# Reading a minibinder's interface with GreA

A lone histidine stood out on the helical side of the binding site on transcription elongation factor GreA from an Erysipelotrichaceae bacterium. Beside it, strands and loops offered a largely nonpolar surface to a 94-residue helical minibinder. All structures and shifts in binding described here were computed, and none was checked by experiment.

Target sequence: MENNKFALTEQGYKIYKDELQHLITEVRPQVLEDIATARAFGDLSENADYDAARNKQSEVESRIAQLEHILNNCFIEELATTADVVSLGNFVQLLRVEDQVKVTYRILGSAEARPLENIISNKSPLALAILGKKVGDVATVRAPKPYNVEILHISTEEIR

Starting binder: DDDDDDDDDDEEEELDRQLRRRYKMMLERKIEEIMMRLEYLQKRKNQVEEEKAKAKEEGDDEEEEEKEEEIKELDKIIGPLMFILAVIQEEYAQ

This is the structural model for those sequences.
């Protein structure tokens, strides 16, 4: 049964692949050295340092497994090359109707959503409301406190 | 009847849960960051409102106008942050 496939851009795939390679070639060996060093220094200090190094090892191995899971179960999505309607990959400037506040988001697949960079998942309530809309359309976002957004601008490149 | 089903789906489900947990932790950090920025900005806005009121009481029209412009600039930062916070909080609740 096929489920939980990860949609990635080519850039997103490269970012995850680079992170995985960094973890395997640089971080994992350093953690193993830290464990060996903690073992070599005696007594009470060794126990605390050893426990910390083993916890770091667990975190690193878990992250490696997560990245391998993403990369082994992904497909490269095709981004919109046009800006006629709000589509995957577009940058979209929105006006919240209620208070006239403007924000800009990019819509990508869920594996690449980055809230810190104003990149929302194509499955988020905001994205679901605006996908397929045109400039000038008003969409209702289905959140616990519903709100309305007007689409001001759609672009294939970052909006300034 | 001790025939346990060692299914690769269970390992993948655990990895999917780990990825979701990692994502929610990132949302939590961003929510905290934005809330701290908003608290600072709203406190600053309140201070400027008091300064504007004092300037008006003293008849200093130039200072009153300068404070009004500062309030407007603060609102230009606060508004988008509140919008972004609402979007992130909704995603976190899912």
């Amino acid at each position: 049964m096929e489920n939980n496939k990860f949609a990635l851009t080519e850039q997103g795939y490269k970012i995850y692949k680079d992170e995985l390679q960094h973890l395997i070639t640089e971080v994992r060996p350093q953690v193993l050295e830290d464990i060996a060093t903690a073992r070599a220094f005696g007594d009470l200090s060794e126990n605390a340092d050893y426990d910390a190094a083993r916890n770091k090892q667990s975190e690193v191995e878990s992250r490696i497994a997560q990245l391998e899971h993403i990369l082994n179960n992904c497909f490269i999505e095709e981004l919109a090359t046009t800006a006629d309607v709000v589509s995957l990959g577009n940058f979209v400037q929105l006006l919240r109707v209620e208070d006239q506040v403007k924000v800009t988001y990019r819509i990508l697949g869920s594996a690449e959503a980055r809230p810190l960079e104003n990149i929302i998942s194509n499955k988020s309530p905001l994205a679901l409301a605006i996908l397929g809309k045109k400039v000038g359309d008003v969409a209702t976002v289905r959140a616990p406190k519903p709100y309305n957004v007007e689409i001001l601008h759609i672009s294939t490149e970052e909006i300034r | 009847d001790d025939d346990d089903d060692d299914d690769d789906d269970d390992e993948e489900e655990e990895l999917d849960r780990q990825l979701r947990r990692r994502y929610k932790m990132m949302l939590e950090r961003k929510i905290e960051e934005i809330m701290m920025r908003l608290e600072y900005l709203q406190k600053r806005k309140n201070q400027v409102e008091e300064e504007k009121a004092k300037a008006k009481e003293e008849g200093d029209d130039e200072e009153e106008e300068e404070k009004e412009e500062e309030i407007k600039e603060l609102d230009k930062i606060i508004g988008p942050l509140m919008f972004i916070l609402a979007v992130i909080q909704e995603e976190y609740a899912q």

The binder's first helix laid Leu15 and Leu19 against the target helix bearing that histidine, His69. Its second helix crossed the target's strands. Each design was made from the best one so far, called the template.

## 1. p.Phe83Leu

For p.Phe83Leu, binding was expected to fall sharply. In the template, Phe83 on the second helix rested against target Arg96, Val101, Val103 and Tyr147. The mutant could not be placed reliably on the target. Leucine kept the hydrophobicity, so the loss probably reflected the missing breadth of the ring.

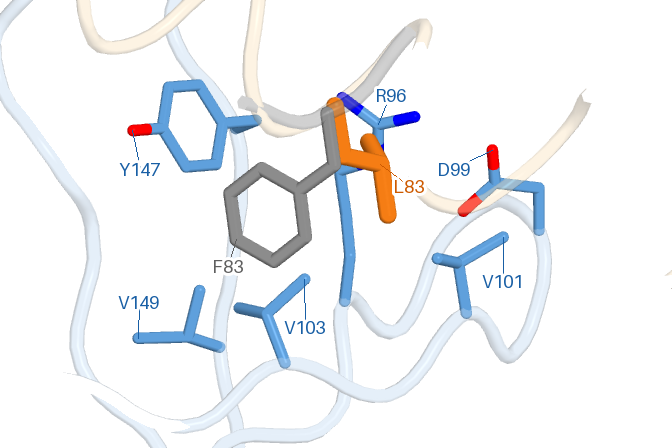
Close-up of p.Phe83Leu overlaid on the template's pose, with the old side chain gray, the new one orange, and target residues including Arg96, Val101 and Tyr147 blue. Dashes in these pictures mark polar contacts in a single prediction; a bond that most other predictions lack is treated as absent in the text.

## 2. p.Asp16Tyr/p.Lys30Arg/p.Glu90Tyr

For p.Asp16Tyr/p.Lys30Arg/p.Glu90Tyr, predicted binding was much lower. Binder Asp16 had hydrogen-bonded to target His69, Lys30 had touched target Leu116, and Glu90 had lain against target Pro125, Ala143 and Pro144. No dependable complex emerged, and the damage could not be assigned to any one mutation.

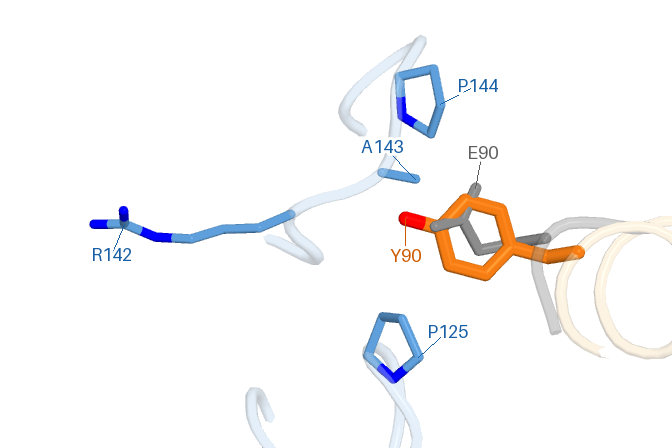
The p.Glu90Tyr mutation on the template's pose, near target Pro125, Ala143 and Pro144.

## 3. p.Phe83Met

For the p.Phe83Met design, binding was predicted to deteriorate severely. Methionine is flexible and often adapts to nonpolar surfaces, yet it gave no convincing binding mode. As with leucine, the patch around target Val101 and Val103 seemed to prefer a flat aromatic face.

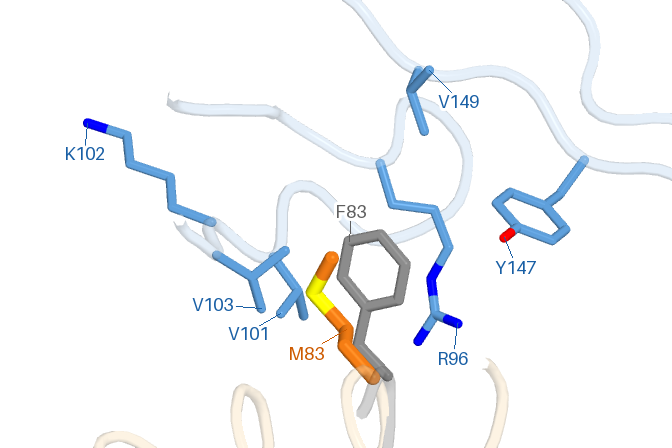
The p.Phe83Met mutation superposed on the template, beside target Val101, Val103 and Tyr147.

## 4. p.Arg22Leu

Of the template and the p.Arg22Leu design, the better predicted binder was the template, by far. Arg22 on the first helix had lain against target Arg63 despite their shared positive charge. Removing that repulsion might have helped, but the leucine design had no trustworthy placement. The contacts did not explain this.

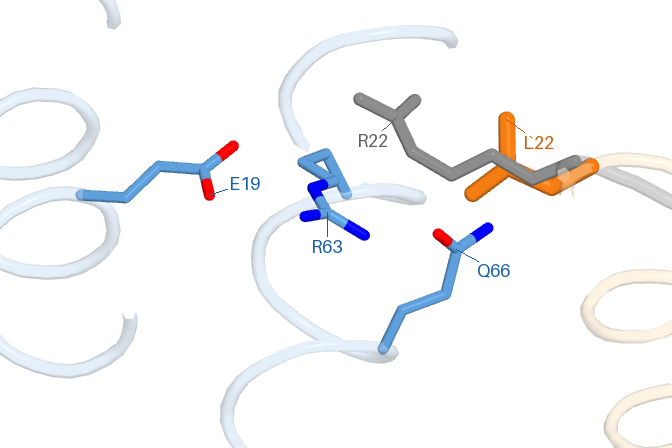
The p.Arg22Leu mutation on the template's pose, with target Glu19, Arg63 and Gln66.

## 5. p.Val87Ala

The p.Val87Ala mutation left a much weaker binder in the prediction. Val87, a helical turn from binder Phe83, had nestled against target Tyr105 and Leu126. The mutant's position was uncertain, but alanine was presumably too short to cover that surface.

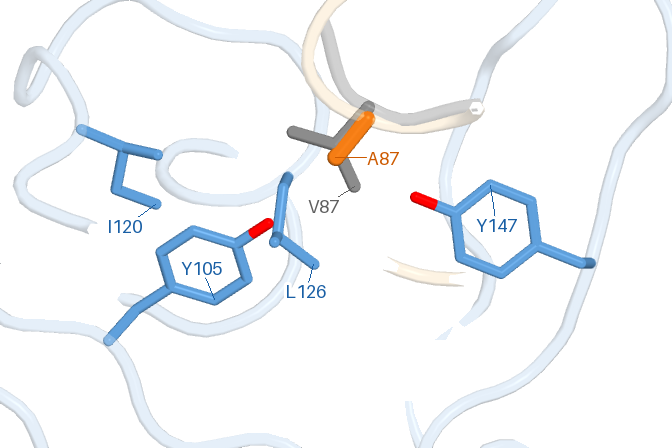
The p.Val87Ala mutation overlaid on the template, near target Tyr105, Ile120 and Leu126.

## 6. p.Leu15Val/p.Met82Phe/p.Glu90Leu

Together, p.Leu15Val/p.Met82Phe/p.Glu90Leu seemed to diminish computed affinity greatly. Binder Leu15 had covered target Ala65, Gln66 and His69, Glu90 had met the target's loops, and Met82 had no consistent partner. Valine's shorter reach or the lost carboxylate could have mattered, though no reliable structure was available to judge.

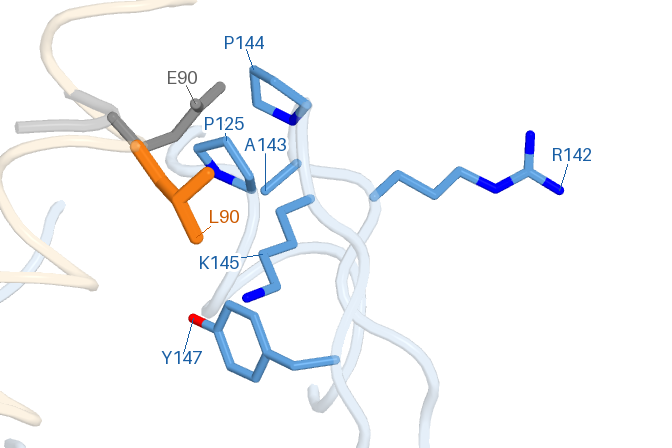
The p.Glu90Leu mutation on the template's pose, beside target Pro125, Ala143 and Pro144.

## 7. p.Leu27Ile/p.Glu33His/p.Phe83Pro

For p.Leu27Ile/p.Glu33His/p.Phe83Pro, binding was expected to drop steeply. Binder Leu27 and Glu33 had only grazed target Pro115 and Leu116, respectively. The complex became ill defined. Proline was the likeliest suspect, since it removed the ring at 83 and tends to disrupt helices, but it was not tested alone.

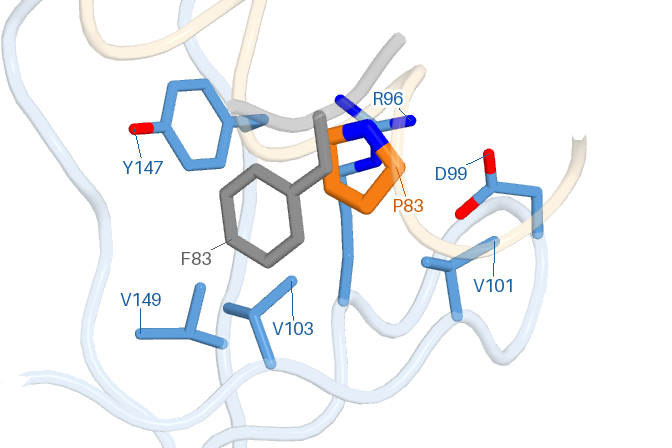
The p.Phe83Pro mutation superposed on the template, with target Arg96, Val101 and Val103.

## 8. p.Leu15Tyr/p.Pro80Tyr/p.Ile84Val

For p.Leu15Tyr/p.Pro80Tyr/p.Ile84Val, modelled binding was far lower. Binder Leu15 had fitted against the target helix and Pro80 against target Val101, while Ile84 had brushed target Val103, Tyr105 and Asn118. The bulky tyrosines may have crowded the interface, although the resulting arrangement was too doubtful to show it.

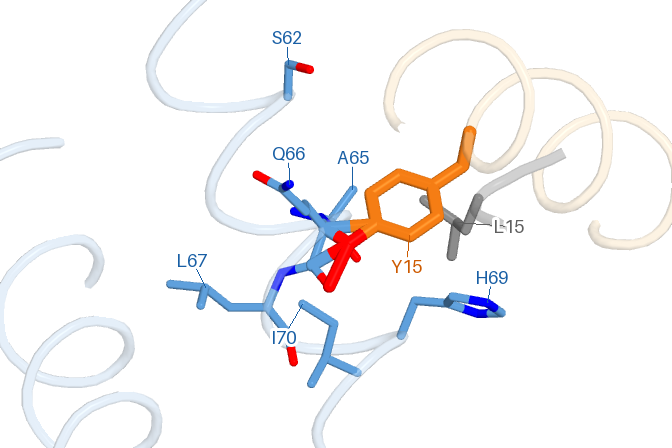
The p.Leu15Tyr mutation beside target Ala65, Gln66 and His69.

## 9. p.Glu90Phe

For the p.Glu90Phe design, computed binding deteriorated drastically. Binder Glu90's neighbours, target Pro125, Ala143 and Pro144, were nonpolar, yet phenylalanine yielded no credible complex. Near the end of the second helix, this position may have needed a flexible side chain whose tip could stay in water.

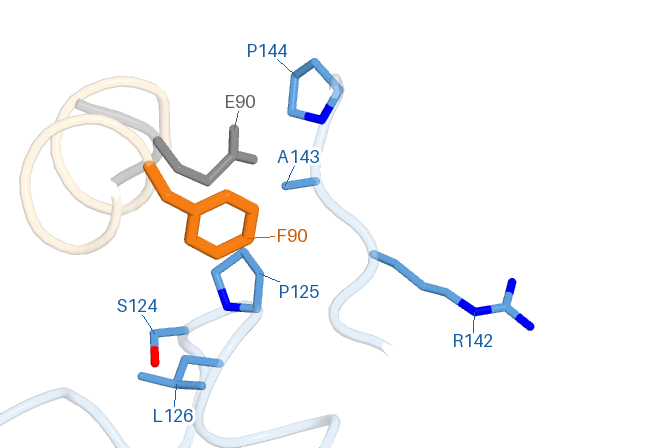
The p.Glu90Phe mutation overlaid on the template, near target Pro125, Arg142 and Pro144.

## 10. p.Tyr23Gln/p.Lys30Glu/p.Glu90Arg

Between the template and p.Tyr23Gln/p.Lys30Glu/p.Glu90Arg, the prediction strongly preferred the template. Binder Tyr23 had leaned on target Ala113. This design removed that ring and reversed the charges facing target Leu116 and Pro125. It found no clear seat on the target, and any of the mutations could have contributed.

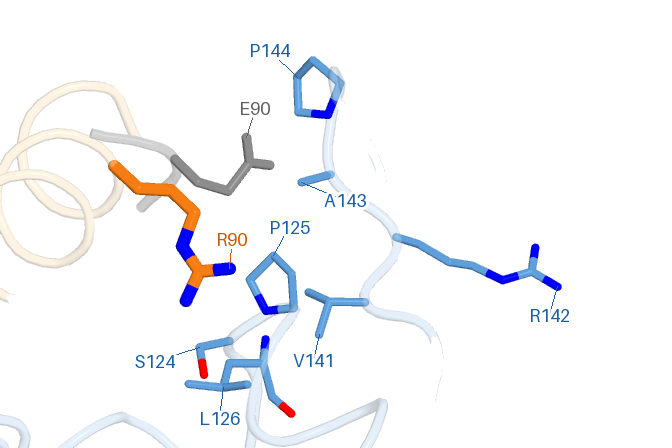
The p.Glu90Arg mutation on the template's pose, with target Pro125, Arg142 and Ala143.

## 11. p.Lys30Asn

The p.Lys30Asn mutation made a much stronger predicted binder. Asn30 on the first helix touched target Leu116, just as lysine had. The new contacts lay elsewhere: binder Tyr23 reached target Ser110, Ile34 met target Leu116, and Ile84 met target Pro115. A shorter, neutral side chain perhaps let both helices settle against this loop. This design became the template.

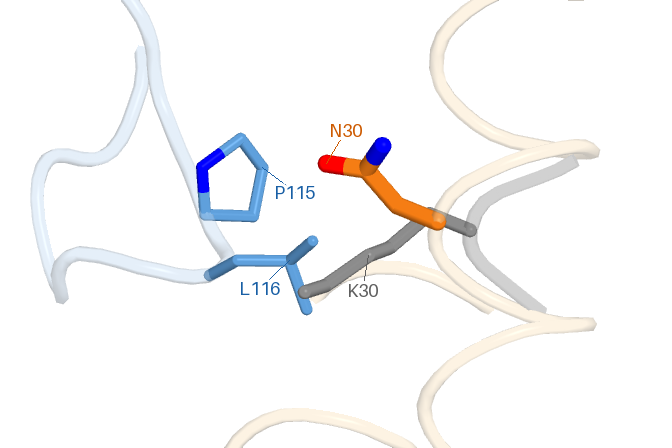
The p.Lys30Asn mutation beside target Pro115 and Leu116.

## 12. p.Glu33Asp/p.Glu90Ile/p.Glu91Ala

The combination p.Glu33Asp/p.Glu90Ile/p.Glu91Ala appeared to cut modelled affinity heavily. In the new template, Glu33 contacted target Leu116, Glu90 target Ala143, and Glu91 target Ser124 and Pro125. Each replacement was shorter, so lost reach was plausible, but the mutant's orientation remained unresolved.

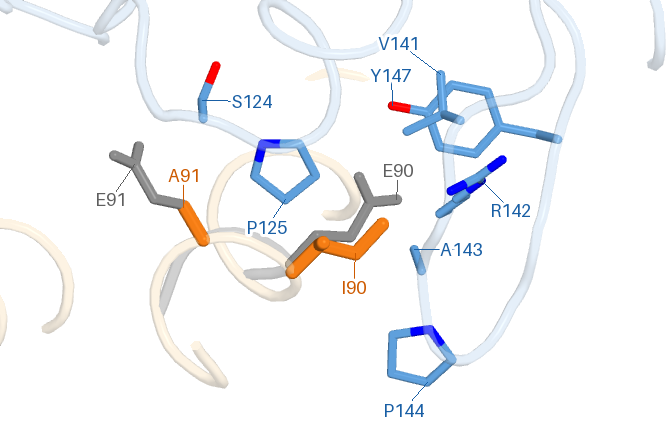
The p.Glu90Ile/p.Glu91Ala mutations superposed on the template, near target Ser124, Pro125 and Ala143.

## 13. p.Asp16Asn/p.Phe83Asp/p.Val87Thr

For p.Asp16Asn/p.Phe83Asp/p.Val87Thr, a large fall in binding was expected. The template's Asp16 formed a salt bridge with target Lys5, which neutral asparagine could not preserve. The other mutations put polar groups where the binder had covered target Val101, Val103 and Leu126. Burying them was probably costly, and no secure placement resulted.

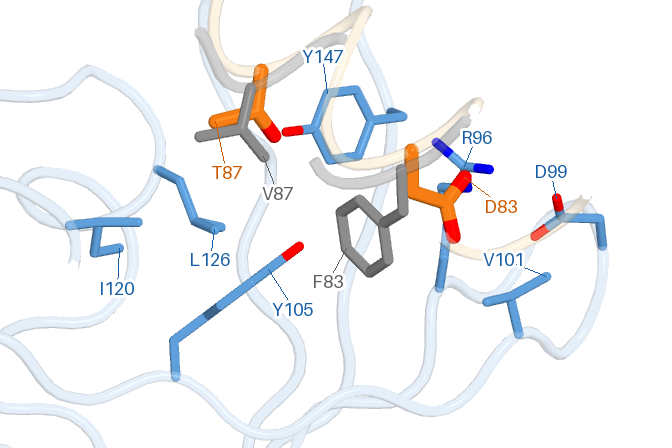
The p.Phe83Asp/p.Val87Thr mutations on the template's pose, with target Val101, Tyr105 and Leu126.

## 14. p.Asp16Glu/p.Phe83Ile/p.Val87Leu

For p.Asp16Glu/p.Phe83Ile/p.Val87Leu, predicted binding was lower. Binder Glu16 kept the salt bridge to target Lys5 and the hydrogen bond to His69, and Leu87 lay against target Tyr105 and Leu126. Binder Ile83, however, only skimmed the strands that phenylalanine had covered. That seemed the likeliest cost, though the mutations were not separated.

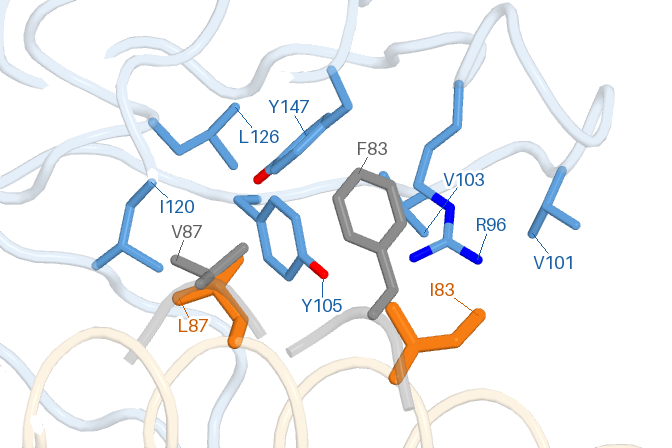
The p.Phe83Ile/p.Val87Leu mutations beside target Val103, Tyr105 and Leu126.

## 15. p.Phe83Glu

For the p.Phe83Glu design, binding was computed to deteriorate greatly. Glutamate might have paired with target Arg96, but no believable complex formed. The target's valines and Tyr147 apparently called for a ring more than its arginine called for a countercharge.

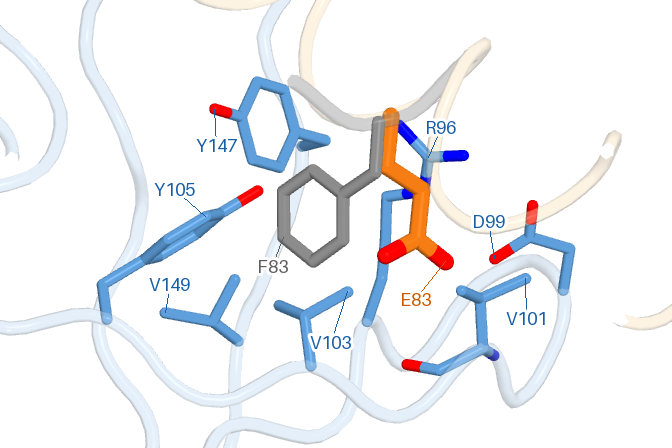
The p.Phe83Glu mutation overlaid on the template, near target Arg96, Asp99 and Tyr147.

## 16. p.Glu12Ser/p.Glu63Leu/p.Ile84Asn

Of the template and p.Glu12Ser/p.Glu63Leu/p.Ile84Asn, the better predicted binder was the new design. Binder Ile84 had rested on target Tyr105 and Pro115. Asn84 stayed against Tyr105 and hydrogen-bonded to it, to target Asn118 and to the Pro115 backbone, as suits an amide that can both donate and accept.

Binder Ser12 traded glutamate's contact with target His69 for a hydrogen bond to target Lys5, while binder position 63 had no lasting contact before or after. Elsewhere, binder Gln18 gained a hydrogen bond to target Ser62, and Gln94 reached target Pro125. The Asn84 network was an appealing explanation, but no design isolated it. All three mutations were kept.

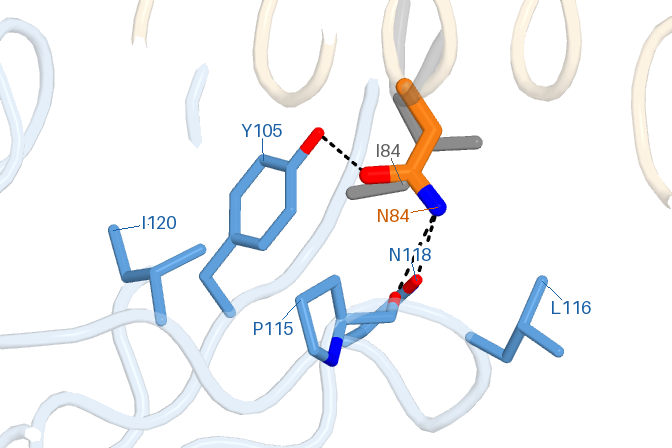
The p.Ile84Asn mutation among target Tyr105, Pro115 and Asn118.

## The resulting binder

The best design was p.Glu12Ser/p.Lys30Asn/p.Glu63Leu/p.Ile84Asn. It was predicted to bind far better than the starting binder, and its interface was modelled with confidence.

Final sequence: DDDDDDDDDDESEELDRQLRRRYKMMLERNIEEIMMRLEYLQKRKNQVEEEKAKAKEEGDDELEEEKEEEIKELDKIIGPLMFNLAVIQEEYAQ

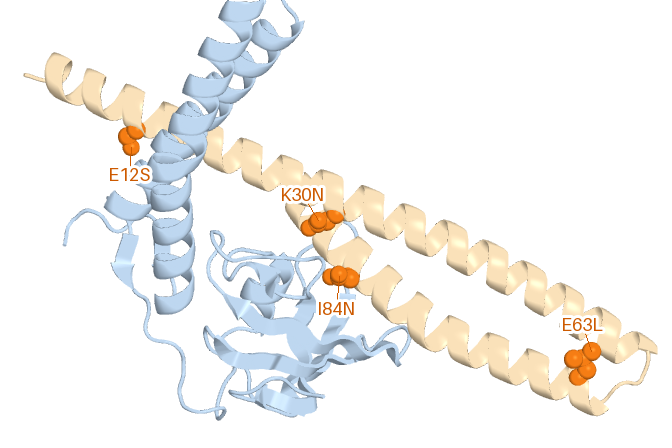
The whole final complex, with the target pale blue, the binder pale orange and the side chains that differ from the start as orange spheres.

## What GreA wanted from a binder

On the binder's second helix, the predictions favored phenylalanine at 83, over target Val101, Val103 and Tyr147, and a nonpolar side chain larger than alanine at 87, against target Leu126. Asparagine at 84 suited the polar groups around target Tyr105, although its benefit was seen only alongside Ser12 and Leu63 of the binder.

On the first helix, they favored asparagine over lysine at 30, next to target Leu116. The best design also kept Leu15 and Leu19 against the target helix, and an acid at 16 to engage target Lys5 and His69.

The predictions argued against aliphatic or acidic replacements for binder Phe83, and against trimming Val87. Added hydrophobicity was no safe remedy either: leucine for binder Arg22 and phenylalanine for Glu90 each sharply weakened predicted binding.